# Editing a minibinder against a protein-tyrosine-phosphatase

The target was a protein-tyrosine-phosphatase from Pseudomonadota.

Target sequence: MFENILIVCTGNICRSPMAEAWFKHTLAVQGINAKVSSAGIAALSGYPADPLAKEVMLKKAIDISNHRARQITPKMVLSSDLILVMESWQQQKIHDMLSASCGRVHCLGKWGGYEIPDPYKSTLSKFATVLELIELAIKEWQCRIWQTTEKR

Starting binder: DSEEEFLRSVKRVLRRRFRSEEGEFEIEVFKDADGEYFVKVYRRKEGGEDEDDYELMAFFIFKPEEENLSEEELEEEIFRVYIRDVFRRIRRRR

Folding the sequences together gives this model.
């Protein structure tokens, strides 16, 4: 069953915690039974999400205070059905980690032709803008994964 | 509206069912305007259920080096590279 989605950024404290939480939220709203998790290429292991990430998600009524950063492992890559990264260099890092990365690792912003910028040490406004990009990207992925069926 | 517009922008180029030791499967392949292929792999749910009772097992995206693969070439590439990966993950989860 297609059920494991892994969201990856660098530190696993800003972008991927927000993306994980938003994707979980939208899947729940749509009644889609899939699991979302996150990790970092160079994670601040054990750290909570950035305070500004927590703040912007709370404005969406989503609490990520229980998030703890973790380092990506080959086991996580092997067990994931889809891996979504923020930037193309992160995609390459995962391909280098696992030589058999057969079409499962892609940029979250692929469909809009953009990368998700790192808001670390920036403003609340920057975090909100980054979240908007994440929301749009997740909508496109949901459409392509679960909405591309023959209903015509 | 954007969802319907996207669905009109991709074209299904292959649909095939097959059987293996891992179960009964269906592959759907879509092609977008940029020449990328979207591959969805479904497996028939266990039990005496309807013929159309399939669940999504995998989703792949790739762009071949050659732009205009025949259906046979496309099917061979998908089976050789992507279906084996699906079977490995199914077995690993057991």
């Amino acid at each position: 069953m297609f059920e494991n989605i892994l969201i990856v950024c660098t530190g696993n404290i800003c972008r991927s915690p927000m993306a994980e939480a938003w994707f979980k939220h939208t899947l729940a709203v749509q009644g889609i039974n899939a699991k979302v998790s996150s990790a970092g290429i160079a994670a601040l292991s054990g750290y909570p999400a950035d305070p500004l990430a927590k703040e912007v998600m709370l404005k969406k009524a989503i609490d990520i205070s229980n998030h703890r950063a973790r380092q990506i492992t080959p086991k996580m890559v092997l067990s994931s059905d889809l891996i979504l990264v923020m930037e193309s260099w992160q995609q390459q890092k995962i391909h280098d980690m696992l030589s058999a990365s057969c079409g499962r690792v892609h940029c979250l912003g692929k469909w809009g032709g953009y990368e998700i910028p790192d808001p670390y040490k920036s403003t609340l406004s920057k975090f909100a803008t980054v979240l908007e990009l994440i929301e749009l990207a997740i909508k496109e992925w949901q459409c392509r994964i679960w909405q591309t069926t023959e209903k015509r | 509206d954007s969802e319907e517009e996207f669905l009109r922008s991709v074209k299904r180029v292959l649909r095939r069912r097959f059987r293996s030791e891992e179960g009964e499967f269906e592959i759907e392949v879509f092609k977008d305007a940029d020449g990328e292929y979207f591959v969805k792999v479904y497996r028939r749910k266990e039990g005496g259920e309807d013929e159309d009772d399939y669940e999504l097992m995998a989703f792949f995206i790739f762009k071949p080096e050659e732009e205009n693969l025949s259906e046979e070439e496309l099917e061979e590439e998908i089976f050789r590279v992507y279906i084996r990966d699906v079977f490995r993950r199914i077995r690993r989860r057991r």

Every structure and ranking here reflected a prediction model's reading of the interface, with nothing measured at the bench.

## 1. R8F

Binder R8, in helix 1, had no lasting contact with the target. R8F ranked about level with the starting design, which remained the template. The ring lay against target R144, but binder F6 lost target T148, so gain and loss may have cancelled.

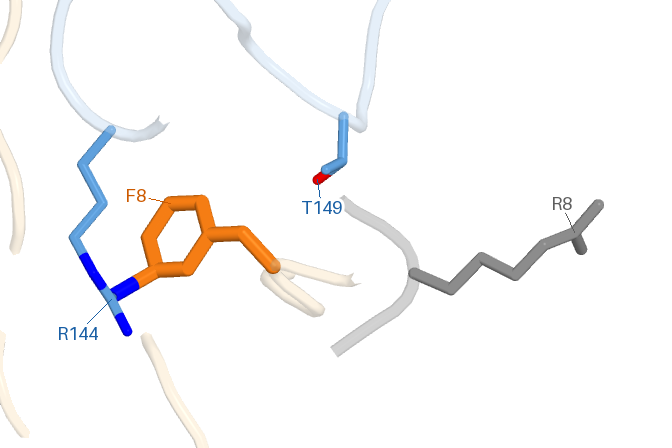
R8F near target R144 and T149, with the old side chain (overlaid on the new pose) in gray, the new in orange and target residues in blue. These views use one predicted model apiece and draw its polar contacts as dashes; the description keeps to bonds found in a majority of the models.

## 2. F6L and I61L

F6, in helix 1, rested on target C143, R144 and T148. I61, in strand 4, made a backbone hydrogen bond with target G103 and touched H106, K110, W111 and W141. With leucine at both positions, the design ranked lower. L6 no longer reached T148, and L61 lost K110. Reduced packing at either site could have been responsible.

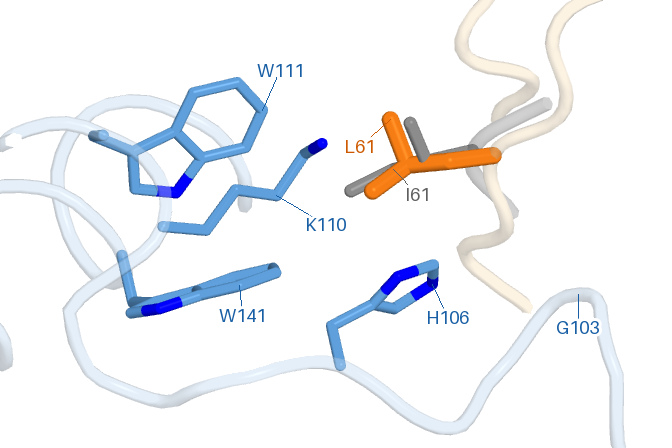
I61L among target G103, H106, K110, W111 and W141.

## 3. F59L and F60W

In strand 4, F59 sat among target F2, W141, R144 and I145, while F60 touched target G103 and R104. The double edit ranked lower. L59 kept only F2, and W60 only G103. Leucine probably underfilled a largely hydrophobic site, though the tryptophan's effect could not be separated.

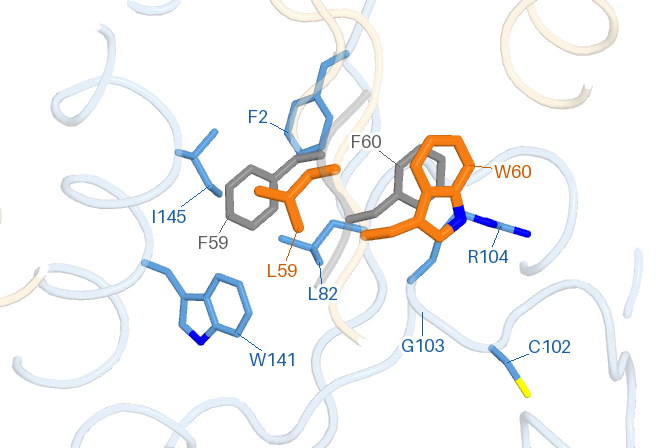
F59L and F60W with target F2, G103, R104, W141 and I145.

## 4. E55V and Y82M

E55, in strand 4, touched target M1, and Y82, in helix 2, touched target C102. Replacing both left the ranking about the same, and the template stayed. Neither new residue held a steady contact, suggesting that the old ones mattered little or were offset by gains such as a salt bridge from binder E28 to target R152.

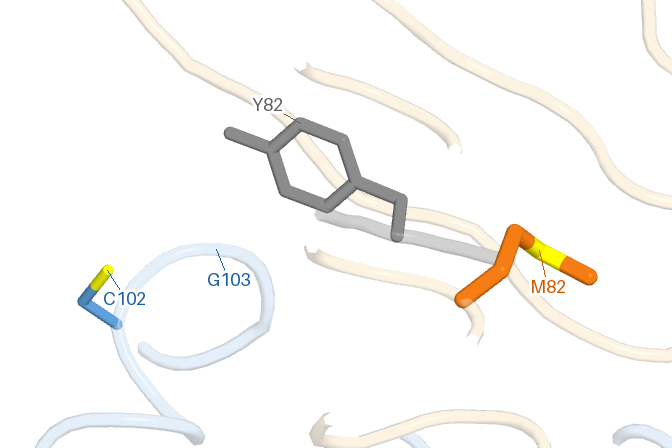
Y82M beside target C102 and G103.

## 5. I61F

This step changed only I61, which lay against target H106, K110, W111 and W141. The result ranked far lower. F61 kept those partners and the backbone bond to target G103, but binder F38, K40 and F60 lost packing with target W111, I145 and R104, respectively. The ring may have been too bulky, nudging its neighbours away.

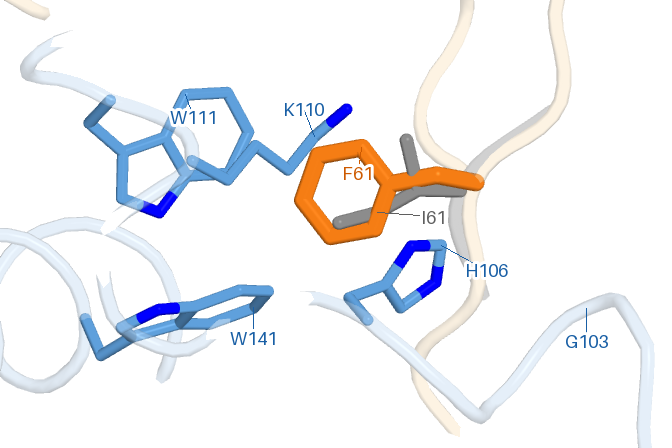
I61F among target G103, H106, K110, W111 and W141.

## 6. F60Y

The edit added a hydroxyl to F60, the ring resting on target G103 and R104. This design ranked higher and became the template. Y60 had the same partners. Elsewhere, binder S2 gained a hydrogen bond to target E140 and binder E3 a salt bridge to target K139, while binder D85 lost its bridge to R104. Tyrosine may have suited the polar surroundings, but its own contacts did not explain the gain.

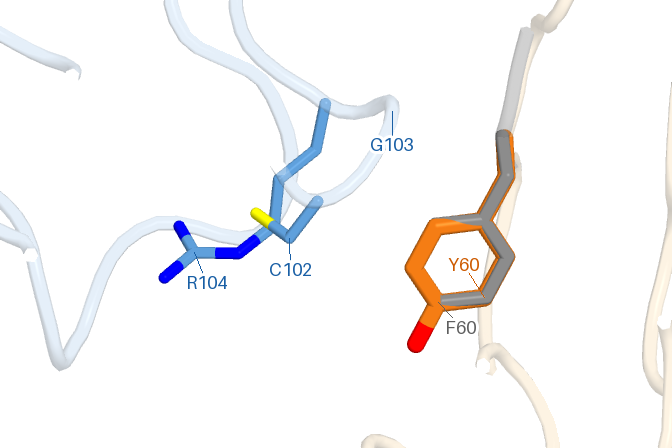
F60Y beside target C102, G103 and R104.

## 7. S2Y and F59W

S2, in helix 1, hydrogen-bonded to target E140, and F59 occupied the site around target F2 and W141. Enlarging both gave a design that ranked far lower. Y2 spread over target E140, C143 and R144, moving its hydrogen bond to R144, and binder E3 lost target K139. W59 kept its partners. Crowding at either position was plausible.

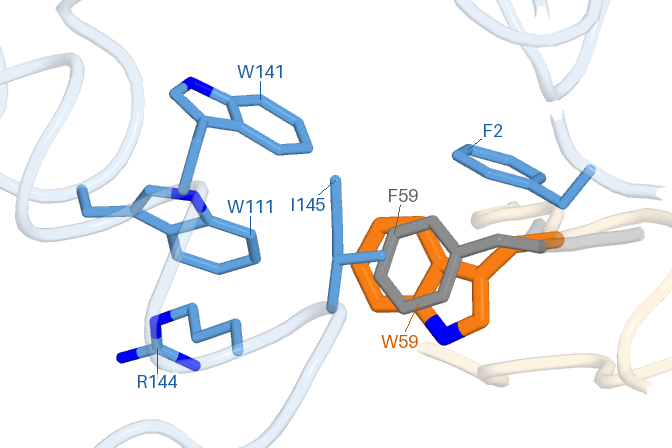
F59W among target F2, W111, W141, R144 and I145.

## 8. E26Q

E26, in strand 2, made no consistent target contact. Swapping its acid for an amide hardly moved the ranking, and the edit was not kept. Q26 found no steady partner either, so charge here probably mattered little.

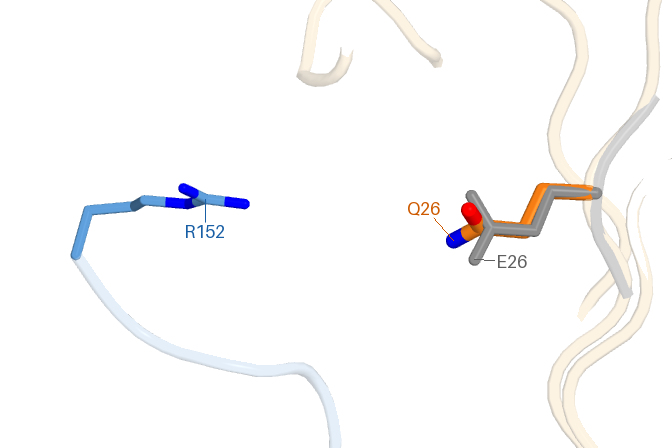
E26Q with target R152.

## 9. E55H

Histidine replaced E55, which leaned on target M1. The variant ranked alongside the template, which was retained. H55 still touched M1, and nothing else shifted. Together with step 4, this suggested a tolerant position.

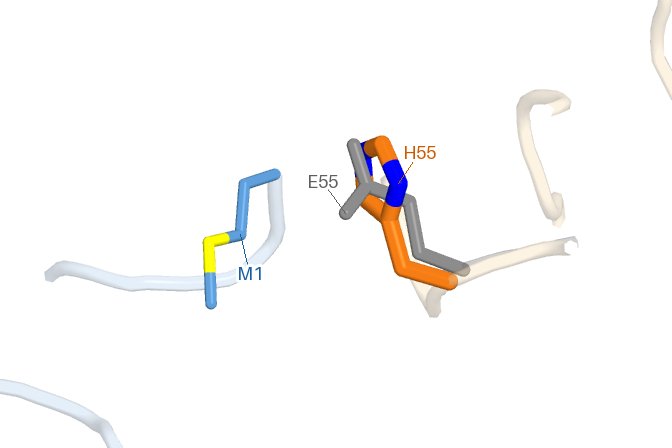
E55H next to target M1.

## 10. F38W and K40L

In strand 3, F38 touched target W111 and R144, while K40 lay against target I145 and hydrogen-bonded to the backbone of R144, I145 and T148. The edited pair ranked far lower. W38 added T148, and L40 touched target T148 and T149 but made none of those bonds. Lysine's amine suited the exposed carbonyls at the end of a target helix, making its loss a likely cause, though W38 may have contributed.

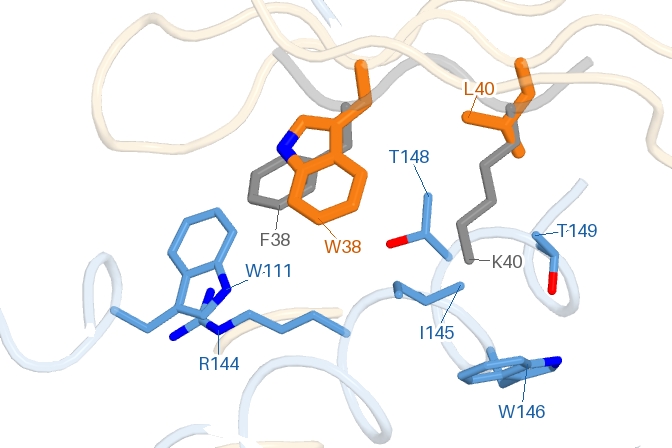
F38W and K40L near target W111, R144, I145, T148 and T149.

## 11. D32E

The edit lengthened D32, a strand 2 residue that only grazed target W111. It ranked lower than the template. E32 settled against W111 and formed a salt bridge with target R144, yet binder S2 and E3 lost their links to target E140 and K139. The local gain may have come at the expense of helix 1.

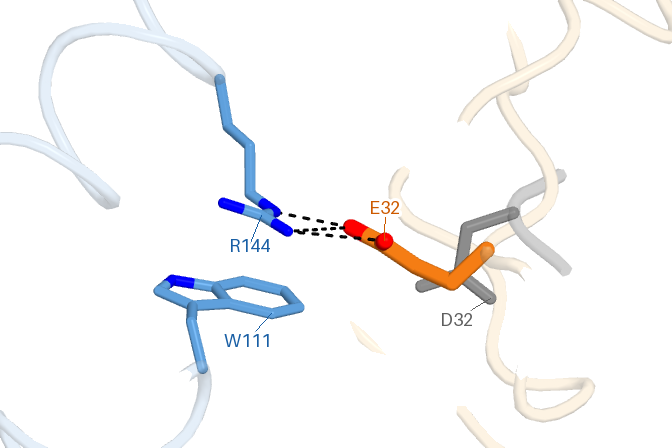
D32E beside target W111 and R144.

## 12. Y42R and R93I

Y42, in strand 3, had no stable target partner. R93, in helix 2, formed a salt bridge with target D81 and hydrogen-bonded to the backbone of target M1 and S79. Together the edits ranked far lower. Neither new side chain engaged the target. Losing the polar contacts of R93 seemed the likelier cause, although it was not tested alone.

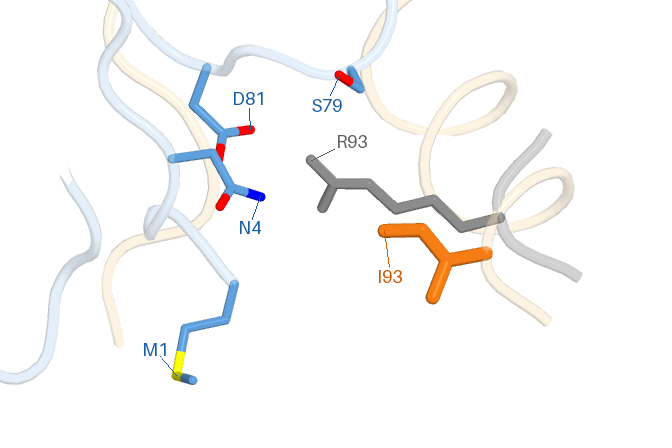
R93I with target M1, N4, S79 and D81.

## 13. F6E and I61F

F6 covered target C143, R144 and T148, and I61 now touched target H106, W111 and W141. This combination ranked far lower. E6 merely brushed target E140, while F61 added target K110. I61F had already been costly alone, and putting a charge in place of the helix 1 ring probably did not help.

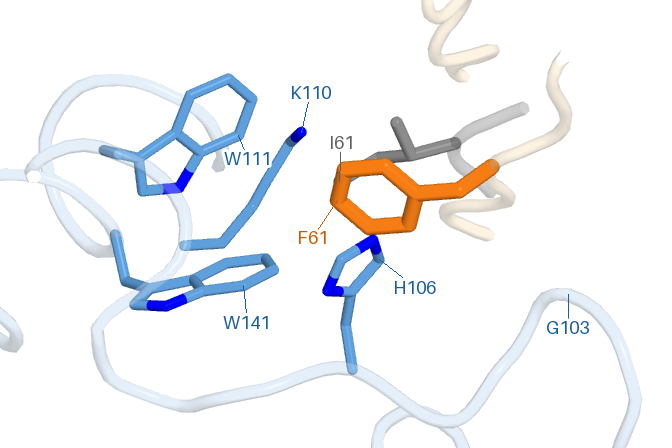
I61F with target G103, H106, K110, W111 and W141.

## 14. E3Q and I61V

E3, in helix 1, touched target K139, E140 and C143, pairing with the lysine but sitting near the like charge of E140. I61 lay against target H106, W111 and W141. The design ranked higher, and both edits entered the template. Q3 gave up the salt bridge and hydrogen-bonded to E140, while V61 kept every contact of isoleucine. Relief of repulsion, an easier fit for valine, or both could have explained the gain.

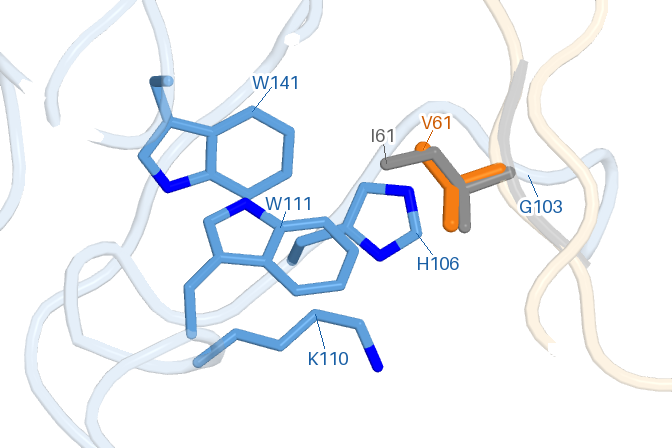
I61V among target G103, H106, K110, W111 and W141.

## 15. S2I

Isoleucine replaced S2, the hydrogen-bond partner of target E140. The variant ranked lower. I2 scarcely reached E140, and binder Q3 also lost its packing there. A small polar residue apparently suited this acidic spot better.

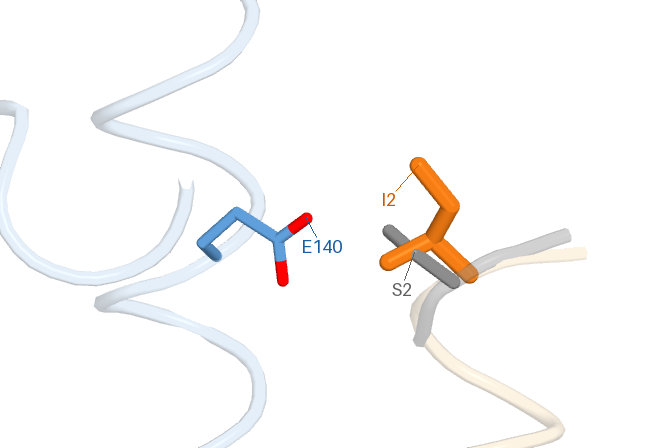
S2I near target E140.

## 16. F6Y

This step added a hydroxyl to F6, which rested on target C143, R144 and T148. The tyrosine version ranked lower, leaving the template unchanged. Y6 retained only R144, perhaps because accommodating the hydroxyl displaced the ring.

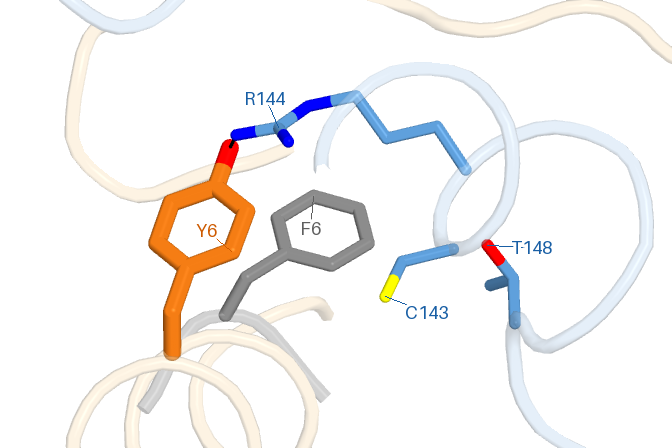
F6Y beside target C143, R144 and T148.

## The resulting design

The best design came from step 14 and carried E3Q, F60Y and I61V. It ranked far higher than the start, with a confidently predicted interface.

Final binder: DSQEEFLRSVKRVLRRRFRSEEGEFEIEVFKDADGEYFVKVYRRKEGGEDEDDYELMAFYVFKPEEENLSEEELEEEIFRVYIRDVFRRIRRRR

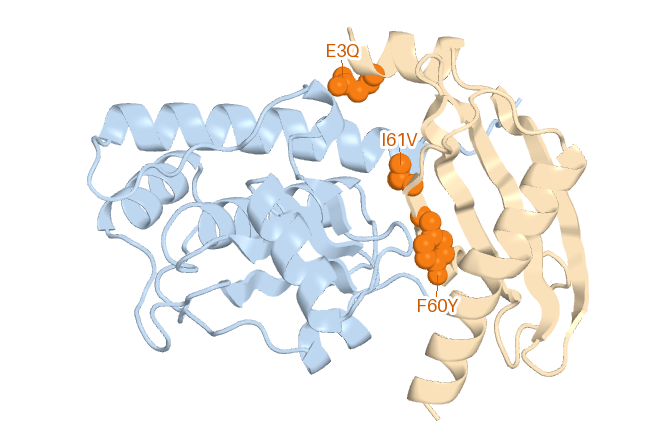
The final complex, with the target pale blue, the binder pale orange and the E3Q, F60Y and I61V side chains as orange spheres.

## What the predictions favored

Binder strand 4 carried the core of the modelled interface, with L56 and V61 making backbone hydrogen bonds to target F2 and G103. The predictions favored phenylalanine at 59, although its replacements came only in paired edits, and tyrosine at 60. At 61 they favored a compact beta-branched residue, valine or isoleucine, and strongly disfavored phenylalanine.

In helix 1, they favored serine at 2 facing target E140 and an unmodified phenyl ring at 6. Neutral glutamine at 3 belonged to the best design but was never separated from I61V.

Around this core, the best design kept F38 on target W111 and R144, K40 at the end of the target helix, and R89 and R93 paired with target D81. Paired edits that made K40 or R93 hydrophobic ranked far lower, whereas binder positions 8, 26, 55 and 82 tolerated the changes tried. Adding bulk simply to gain contacts was not favored, as those gains often came with losses elsewhere.